Designing a minibinder against a DUF3168 domain-containing protein

The target is a DUF3168 domain-containing protein from Pseudomonadota.

Target sequence: MATLQDSGRIALAKAIAAQPLYMAYGRGLPAWDATPEPEPTTATTLVDEIGRRLVTAVQYVVPHAGGEIELPDGSRYTASAQPSKWLHARWTFDYADAAGETVREIGVFIGGAMQAGLPAGQRYFDAAQVAQPGDFYTMERVVAFVRSASTRQVQEFVLPF

Starting binder sequence: NSLSPDEPFIDENGNLRLHYRVTWEFRDPKTGKIILEIIMPGQSEQKKGKYSAIFIKDGKITRVKAEIVFKDGKSKIIVYDLDDKIIDVLPLN

Co-folded model of the target and the binder:
Amino acid sequence: MATLQDSGRIALAKAIAAQPLYMAYGRGLPAWDATPEPEPTTATTLVDEIGRRLVTAVQYVVPHAGGEIELPDGSRYTASAQPSKWLHARWTFDYADAAGETVREIGVFIGGAMQAGLPAGQRYFDAAQVAQPGDFYTMERVVAFVRSASTRQVQEFVLPF
Amino acid sequence: NSLSPDEPFIDENGNLRLHYRVTWEFRDPKTGKIILEIIMPGQSEQKKGKYSAIFIKDGKITRVKAEIVFKDGKSKIIVYDLDDKIIDVLPLN
Repeated sequence: MATLQDSGRIALAKAIAAQPLYMAYGRGLPAWDATPEPEPTTATTLVDEIGRRLVTAVQYVVPHAGGEIELPDGSRYTASAQPSKWLHARWTFDYADAAGETVREIGVFIGGAMQAGLPAGQRYFDAAQVAQPGDFYTMERVVAFVRSASTRQVQEFVLPF
Repeated sequence: NSLSPDEPFIDENGNLRLHYRVTWEFRDPKTGKIILEIIMPGQSEQKKGKYSAIFIKDGKITRVKAEIVFKDGKSKIIVYDLDDKIIDVLPLN
């Protein structure tokens, strides 16, 4: 069996960090509120995409007992100035993003591109504004929640490589 | 000893999963000030239940619990004190 080397895993993290990362919210199907369906492994899209948010921040991190980034299991990380095997990615859905929509799916896309002619600095895009969808990396089907104009949501992953 | 949630794991259906964190910041629609911050695990851990939260009222920061409820196409946040008594209900319109 071949053993993954740290330098190769760092190269993978660098390759992902060099691309735009989008998090998408989707409506799913209202029927899932009564009869949930499990996540697929072969999908390339969300069932009914509302829109997507360009990553707010990406940084290399390393495990650290006193680190400033804590995940729900209690593991902790700190920022690294050097490339590492871990990327901390943050998507901030601001008050207006998907406001009034009911969300049942969340997905992450690697790469992709938005339609030309959009305002400079726009970071949240309606599904119709997506020109190239990128590669569907991960997804979840969630208990439905309403996006409120009073709520900002910060989604954070530590992606291991 | 906790699992390492930054590592992929195999769920009960055989799918590779990643843990993640979501933070909800709720602002009072009347004042525009943030009055509640909820830190939750990702979807695979978002079960019926209460999550640790910070309630900000009249300049005071209080440790509380929060529950997000979806029913009849609407969401609300139920705020509990640490003794599980309801102290506020915040509609998400």

All structures and binding effects here are computed estimates that await experimental testing.

1. The first candidate changes the binder's serine 2 to aspartate, tyrosine 20 to phenylalanine, arginine 21 to tyrosine and valine 22 to serine. This is expected to reduce affinity, so the starting binder remains the parent sequence, the best so far. Both new rings add packing, but position 20 loses its hydrogen bond to target Glu140, and position 21 its salt bridge to target Glu156. These losses may contribute, though neither is tested alone.

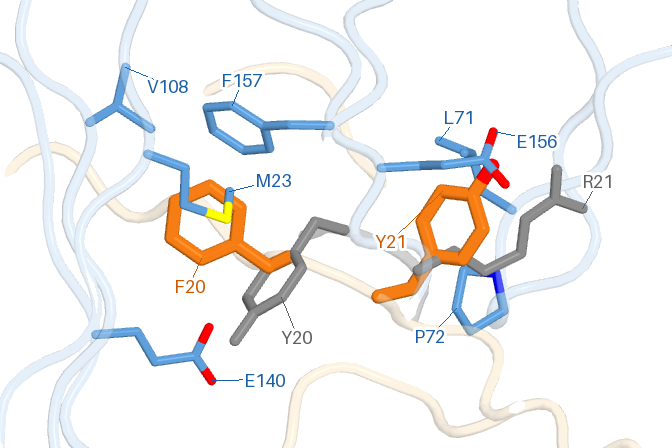
Arginine 21 to tyrosine and tyrosine 20 to phenylalanine, with old side chains gray, new ones orange, and target residues including Pro72, Glu140 and Glu156 blue. Each close-up shows one of several predicted models, with close polar atoms joined by dashes; a bond that most other predictions lack is treated as absent in the text.

2. Mutating glutamate 25 to serine, arginine 27 to glutamate and glutamine 43 to leucine leaves predicted affinity about the same. The binder shifts, and its Glu27 takes over the salt bridge to target Arg152 from position 25, perhaps offsetting lost contacts around target Ser150. The parent sequence is kept.

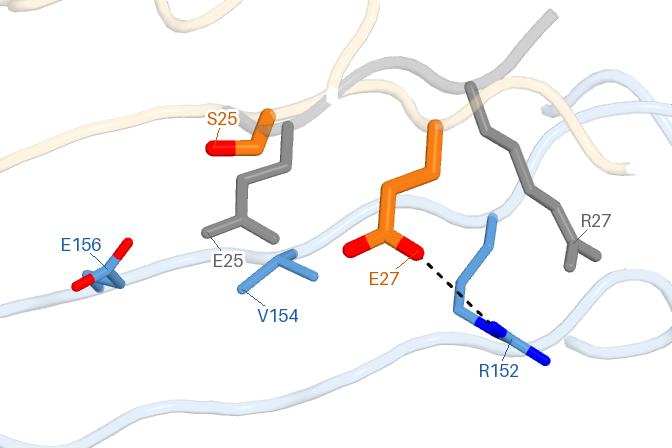
Arginine 27 to glutamate and glutamate 25 to serine near target Arg152 and Val154, with the old binder overlaid on the new pose.

3. Leucine 3 to glutamate, glutamate 7 to aspartate and leucine 18 to methionine make little difference to modelled binding and are not adopted. Binder positions 3 and 7 have no lasting contact before or after. Position 18 trades target Phe157 and Pro160 for Tyr137, apparently an even hydrophobic exchange.

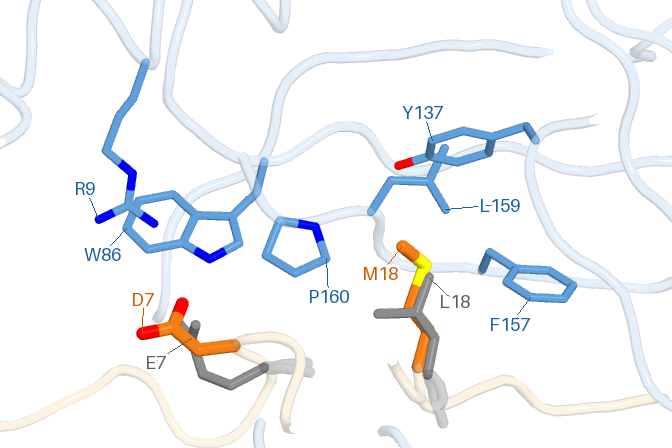
Leucine 18 to methionine and glutamate 7 to aspartate, with target Arg9, Tyr137, Phe157 and Pro160.

4. Arginine 21 to alanine, valine 22 to leucine and phenylalanine 70 to leucine give a large predicted loss. No reliable binding arrangement emerges, so the new contacts are unknown. Alanine cannot reproduce the arginine side chain's bonds to target Glu70 and Glu156, which is one possible cause.

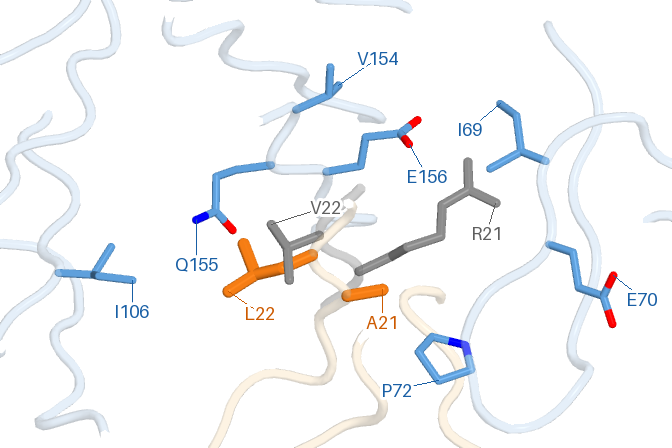
Arginine 21 to alanine and valine 22 to leucine, overlaid on the earlier pose beside target Glu70, Gln155 and Glu156.

5. With phenylalanine 26 to leucine, proline 29 to leucine, glycine 42 to aspartate and serine 75 to alanine, the modelled interaction gets weaker. Both leucines rest against target Ser150. Likelier causes are binder Asp42, which brings a negative charge close to target Glu140, and binder Ala75, which lacks serine's hydrogen bond to the target's Val146 backbone.

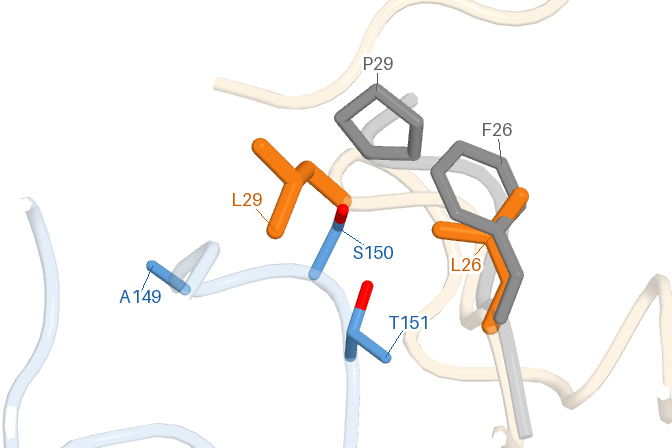
Phenylalanine 26 to leucine and proline 29 to leucine beside target Ala149, Ser150 and Thr151.

6. Changing aspartate 6 to glutamate, glutamate 7 to alanine and tyrosine 20 to tryptophan is predicted to be neutral, and the parent sequence stays. Binder Trp20 gives up the hydrogen bond to target Glu140 but reaches target Met23 and Ile106, while binder Glu6 meets target Trp86. The added packing may compensate.

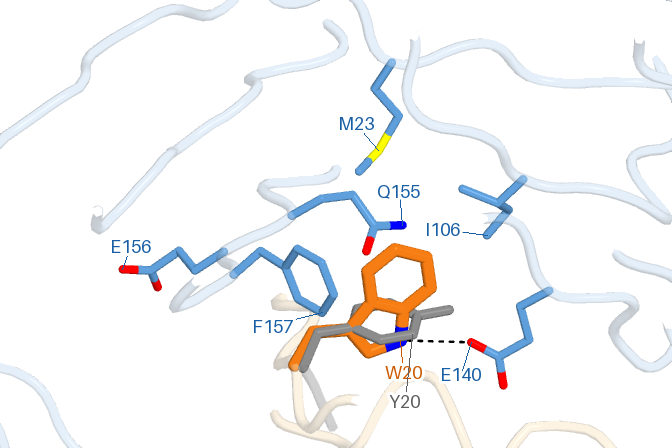
Tyrosine 20 to tryptophan among target Met23, Ile106, Glu140 and Phe157.

7. Proline 5 to alanine, proline 41 to arginine, glycine 73 to aspartate and serine 75 to proline are expected to reduce affinity sharply. The complex is too uncertain for its contacts to be read. Binder Ser75 lies in a strand and bonds to target Val146. Proline, lacking a backbone NH, could disrupt that strand, although the other mutations may also matter.

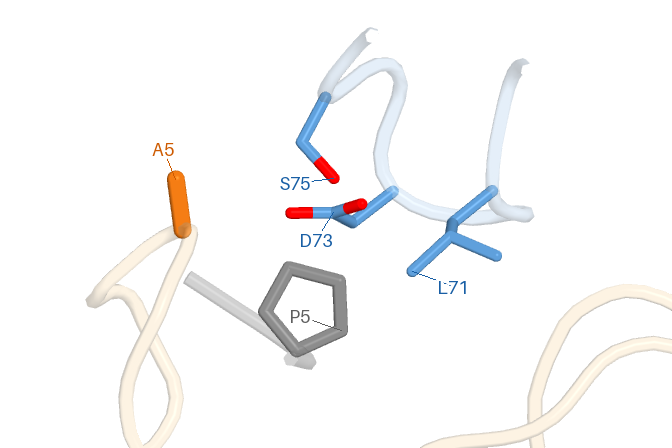
Proline 5 to alanine, superimposed on the earlier pose near target Leu71, Asp73 and Ser75.

8. Proline 5 to lysine, glutamate 25 to tryptophan and serine 75 to tryptophan bring a predicted loss. Binder Trp25 keeps the backbone bond to target Arg152 but cannot form the salt bridge. Binder Trp75 loses the hydrogen bond to target Val146, and binder Phe70 leaves its patch on the target. As in candidate 5, replacing the small, polar serine may be costly.

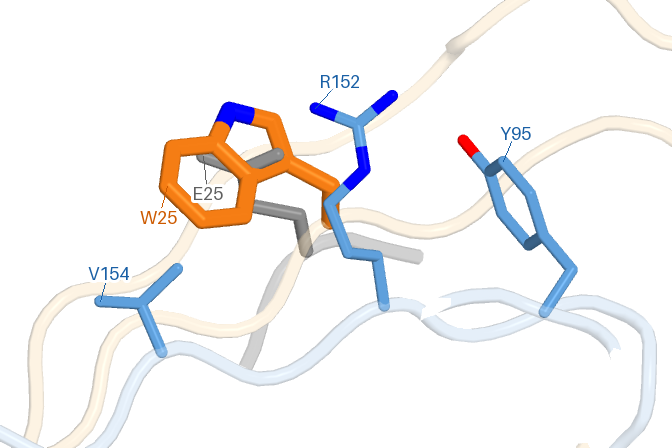
Glutamate 25 to tryptophan with target Tyr95, Arg152 and Val154.

9. After leucine 3 to phenylalanine, leucine 18 to methionine and arginine 27 to glutamate, the modelled interaction gets much weaker. Binder position 27 loses its hydrogen bonds to target Ala149 and Ser150, and neighbouring binder Trp24 and Phe26 lose packing. The same glutamate is tolerated in candidate 2, possibly because there it finds a salt bridge with target Arg152.

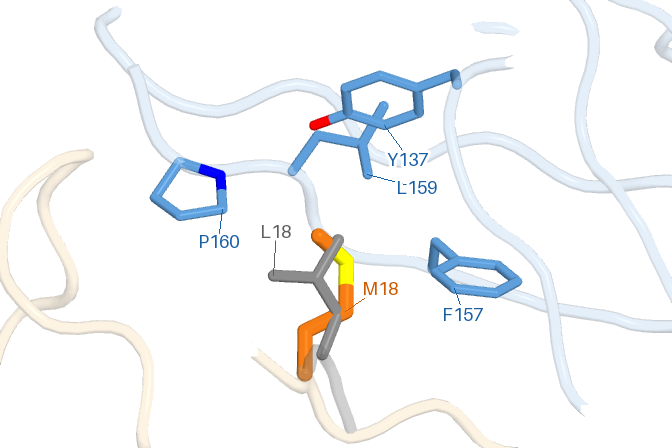
Leucine 18 to methionine near target Phe157, Leu159 and Pro160.

10. Tyrosine 20 to arginine and glutamate 25 to glycine are expected to enhance affinity, and this candidate becomes the parent sequence. Binder Arg20 still lies against target Phe157, but now forms a salt bridge with target Glu140 and a hydrogen bond to target Gln155. Binder Gly25 retains only the backbone bond to target Arg152. The new charge pair plausibly outweighs both the lost one and the packing that binder Phe70 gives up.

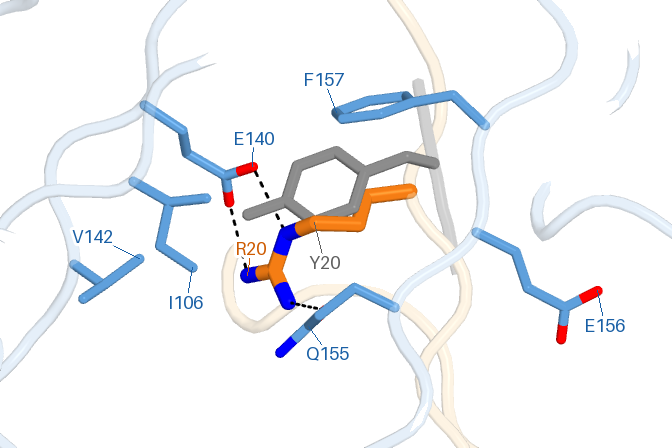
Tyrosine 20 to arginine beside target Glu140, Gln155 and Phe157.

11. Proline 5 to alanine, aspartate 6 to glutamate, arginine 20 to leucine and asparagine 93 to alanine produce a large predicted loss. The binder can no longer be placed with confidence. Leucine cannot supply arginine's polar bonds to target Glu140 and Gln155, a reasonable but unproven explanation.

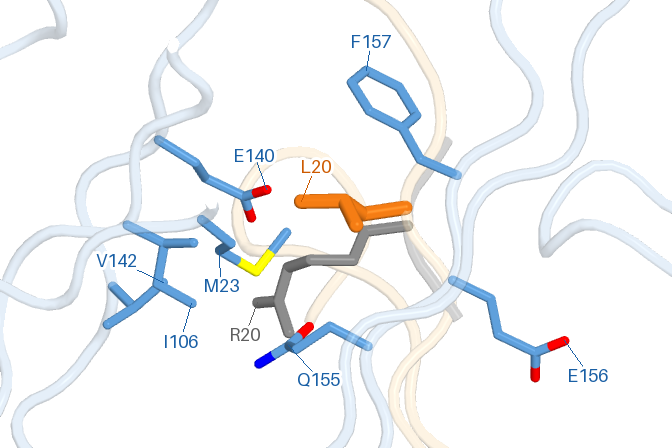
Arginine 20 to leucine with target Ile106, Glu140, Gln155 and Phe157.

12. Mutating arginine 20 to lysine, arginine 21 to tyrosine and isoleucine 34 to methionine is expected to reduce affinity greatly. Binder Lys20 preserves arginine's contacts, and position 34 remains peripheral. Binder Tyr21 loses the salt bridge to target Glu156 and the bond to target Glu70, while binder Leu18 loses its packing. Yet binder Phe70 regains its patch, so the contacts only partly explain so large a drop.

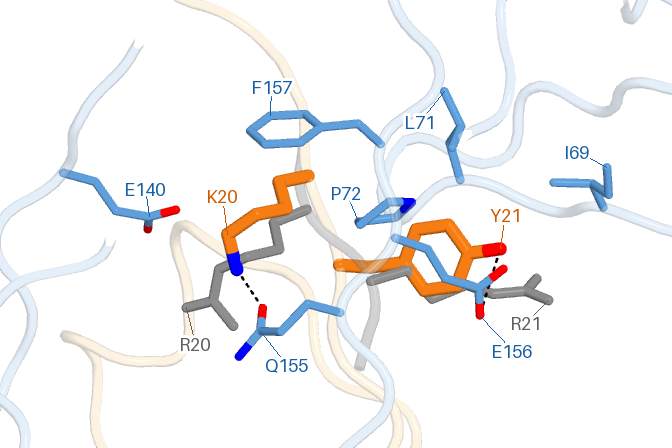
Arginine 21 to tyrosine and arginine 20 to lysine near target Pro72, Glu140 and Glu156.

13. Aspartate 6 to threonine, proline 41 to isoleucine and asparagine 93 to threonine yield a predicted gain, and all enter the parent sequence. Where proline meets only target Pro72, binder Ile41 also reaches target Glu70 and Leu71, and binder Arg63 gains a salt bridge to that glutamate. The threonines change little at the interface. Isoleucine, hydrophobic and well suited to a strand, may therefore contribute, though its effect is not isolated.

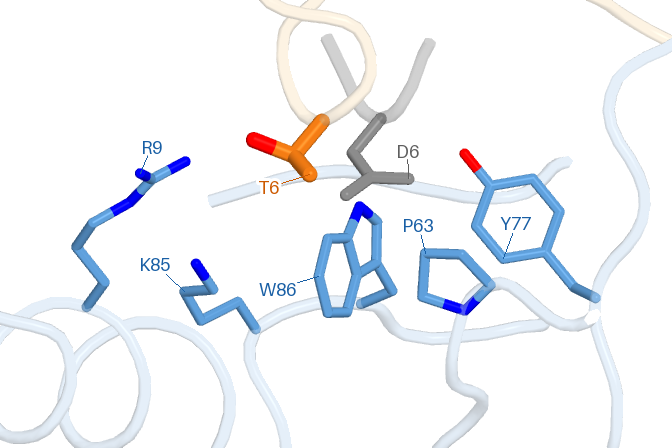
Aspartate 6 to threonine beside target Tyr77, Lys85 and Trp86.

14. With threonine 6 to aspartate and phenylalanine 26 to glutamine, predicted affinity holds level, and neither is kept. Binder Asp6 exchanges a backbone hydrogen bond to target Trp86 for a salt bridge to target Lys85. Binder Gln26 only grazes target Thr151, where phenylalanine sits snugly. These effects may be small or may cancel.

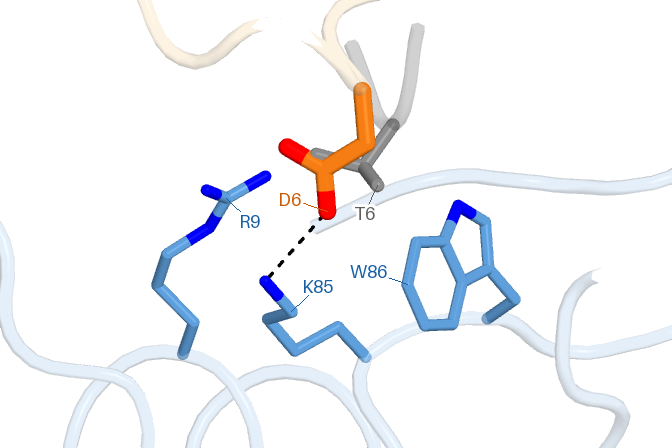
Threonine 6 to aspartate with target Arg9, Lys85 and Trp86.

15. Glycine 25 to alanine, arginine 27 to glutamine and isoleucine 68 to leucine leave the modelled interaction essentially unchanged, so the parent sequence stands. The bond to target Ala149 goes, but the backbone bonds to target Arg152 and Ser150 survive, and binder Leu68 maintains contact with target Val143. Backbone pairing appears to tolerate some side-chain variety at binder positions 25 and 27.

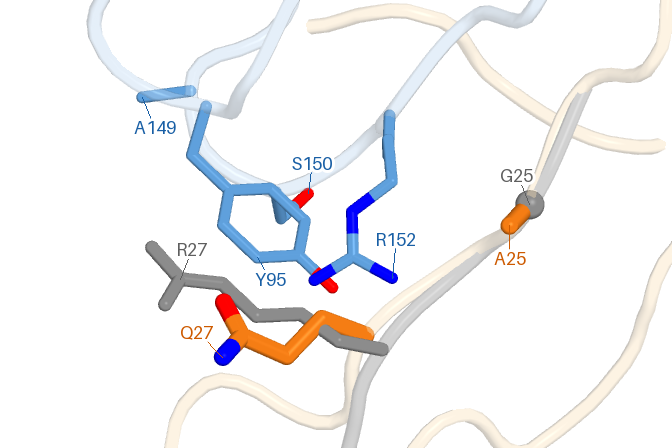
Arginine 27 to glutamine and glycine 25 to alanine near target Tyr95, Ser150 and Arg152.

16. Tryptophan 24 to phenylalanine, phenylalanine 26 to histidine, isoleucine 34 to tyrosine and phenylalanine 70 to asparagine result in a predicted loss. The smaller ring at binder position 24 no longer reaches target Phe145 or Thr151. Binder Asn70 replaces broad aromatic packing with a hydrogen bond to the target's Ala144 backbone. Reduced burial of nonpolar surface is a likely reason.

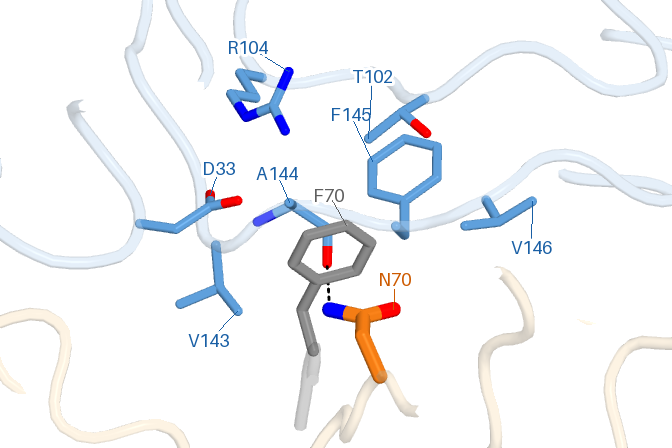
Phenylalanine 70 to asparagine among target Asp33, Thr102, Ala144 and Val146.

17. With glutamate 7 to glycine, arginine 21 to tryptophan, glycine 25 to glutamate and phenylalanine 70 to tyrosine, the modelled interaction gets stronger, and all are carried forward. Binder Trp21 loses the salt bridge to target Glu156 but still hydrogen-bonds to it, and spreads across target Ile69, Leu71, Pro72, His88, Phe157 and Val158. Filling this largely hydrophobic site may achieve what the smaller tyrosine does not. Binder Glu25 also restores the salt bridge to target Arg152, so the credit cannot be assigned. Binder Gly7 loses the charge pairing with target Arg9, while binder Tyr70 keeps most of phenylalanine's packing.

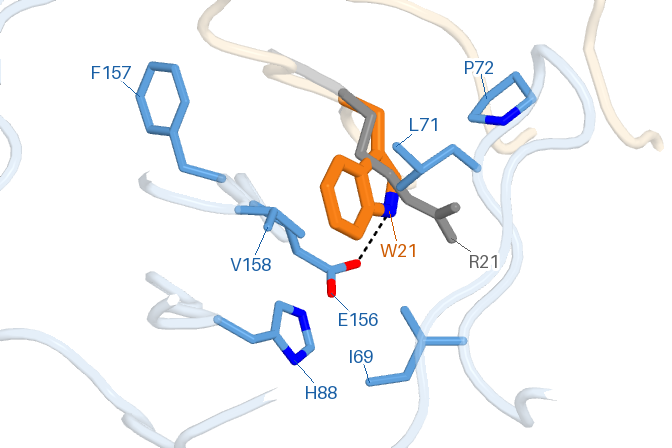
Arginine 21 to tryptophan among target Ile69, Leu71, Pro72, His88, Glu156 and Val158.

Candidate 17 is the best overall, with a confidently modelled interface and a large predicted gain over the start. It differs from the starting binder by Thr6, Gly7, Arg20, Trp21, Ile41, Tyr70 and Thr93.

Final sequence: NSLSPTGPFIDENGNLRLHRWVTWEFRDPKTGKIILEIIMIGQSEQKKGKYSAIFIKDGKITRVKAEIVYKDGKSKIIVYDLDDKIIDVLPLT

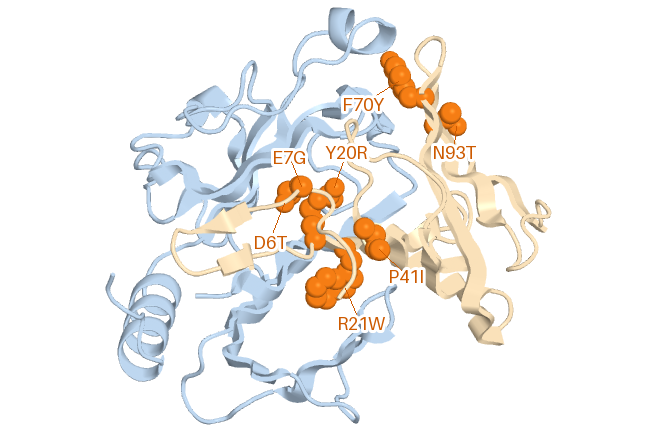
The whole final complex, with the target pale blue, the binder pale orange and side chains that differ from the start as orange spheres.

Against this target, the predictions favor a binder strand whose positions 21, 23, 25 and 27 pair through the backbone with target Glu156, Val154, Arg152 and Ser150. Side-chain preferences are inferences, since the mutations come in groups. Along that strand they point to arginine at 20 for target Glu140 and Gln155, tryptophan at 21 for the hydrophobic site around target Leu71, and a large aromatic at 24 for target Phe145. Binder position 25 is more permissive. Beside the strand, the favored binder has isoleucine at 41, an aromatic at 70, and serine at 75 to bond with the target's Val146 backbone.

Predicted losses argue against leucine at binder position 20, alanine or tyrosine at 21, smaller side chains at 24 and 70, replacing Ser75, and placing a negative charge beside the target's Glu140.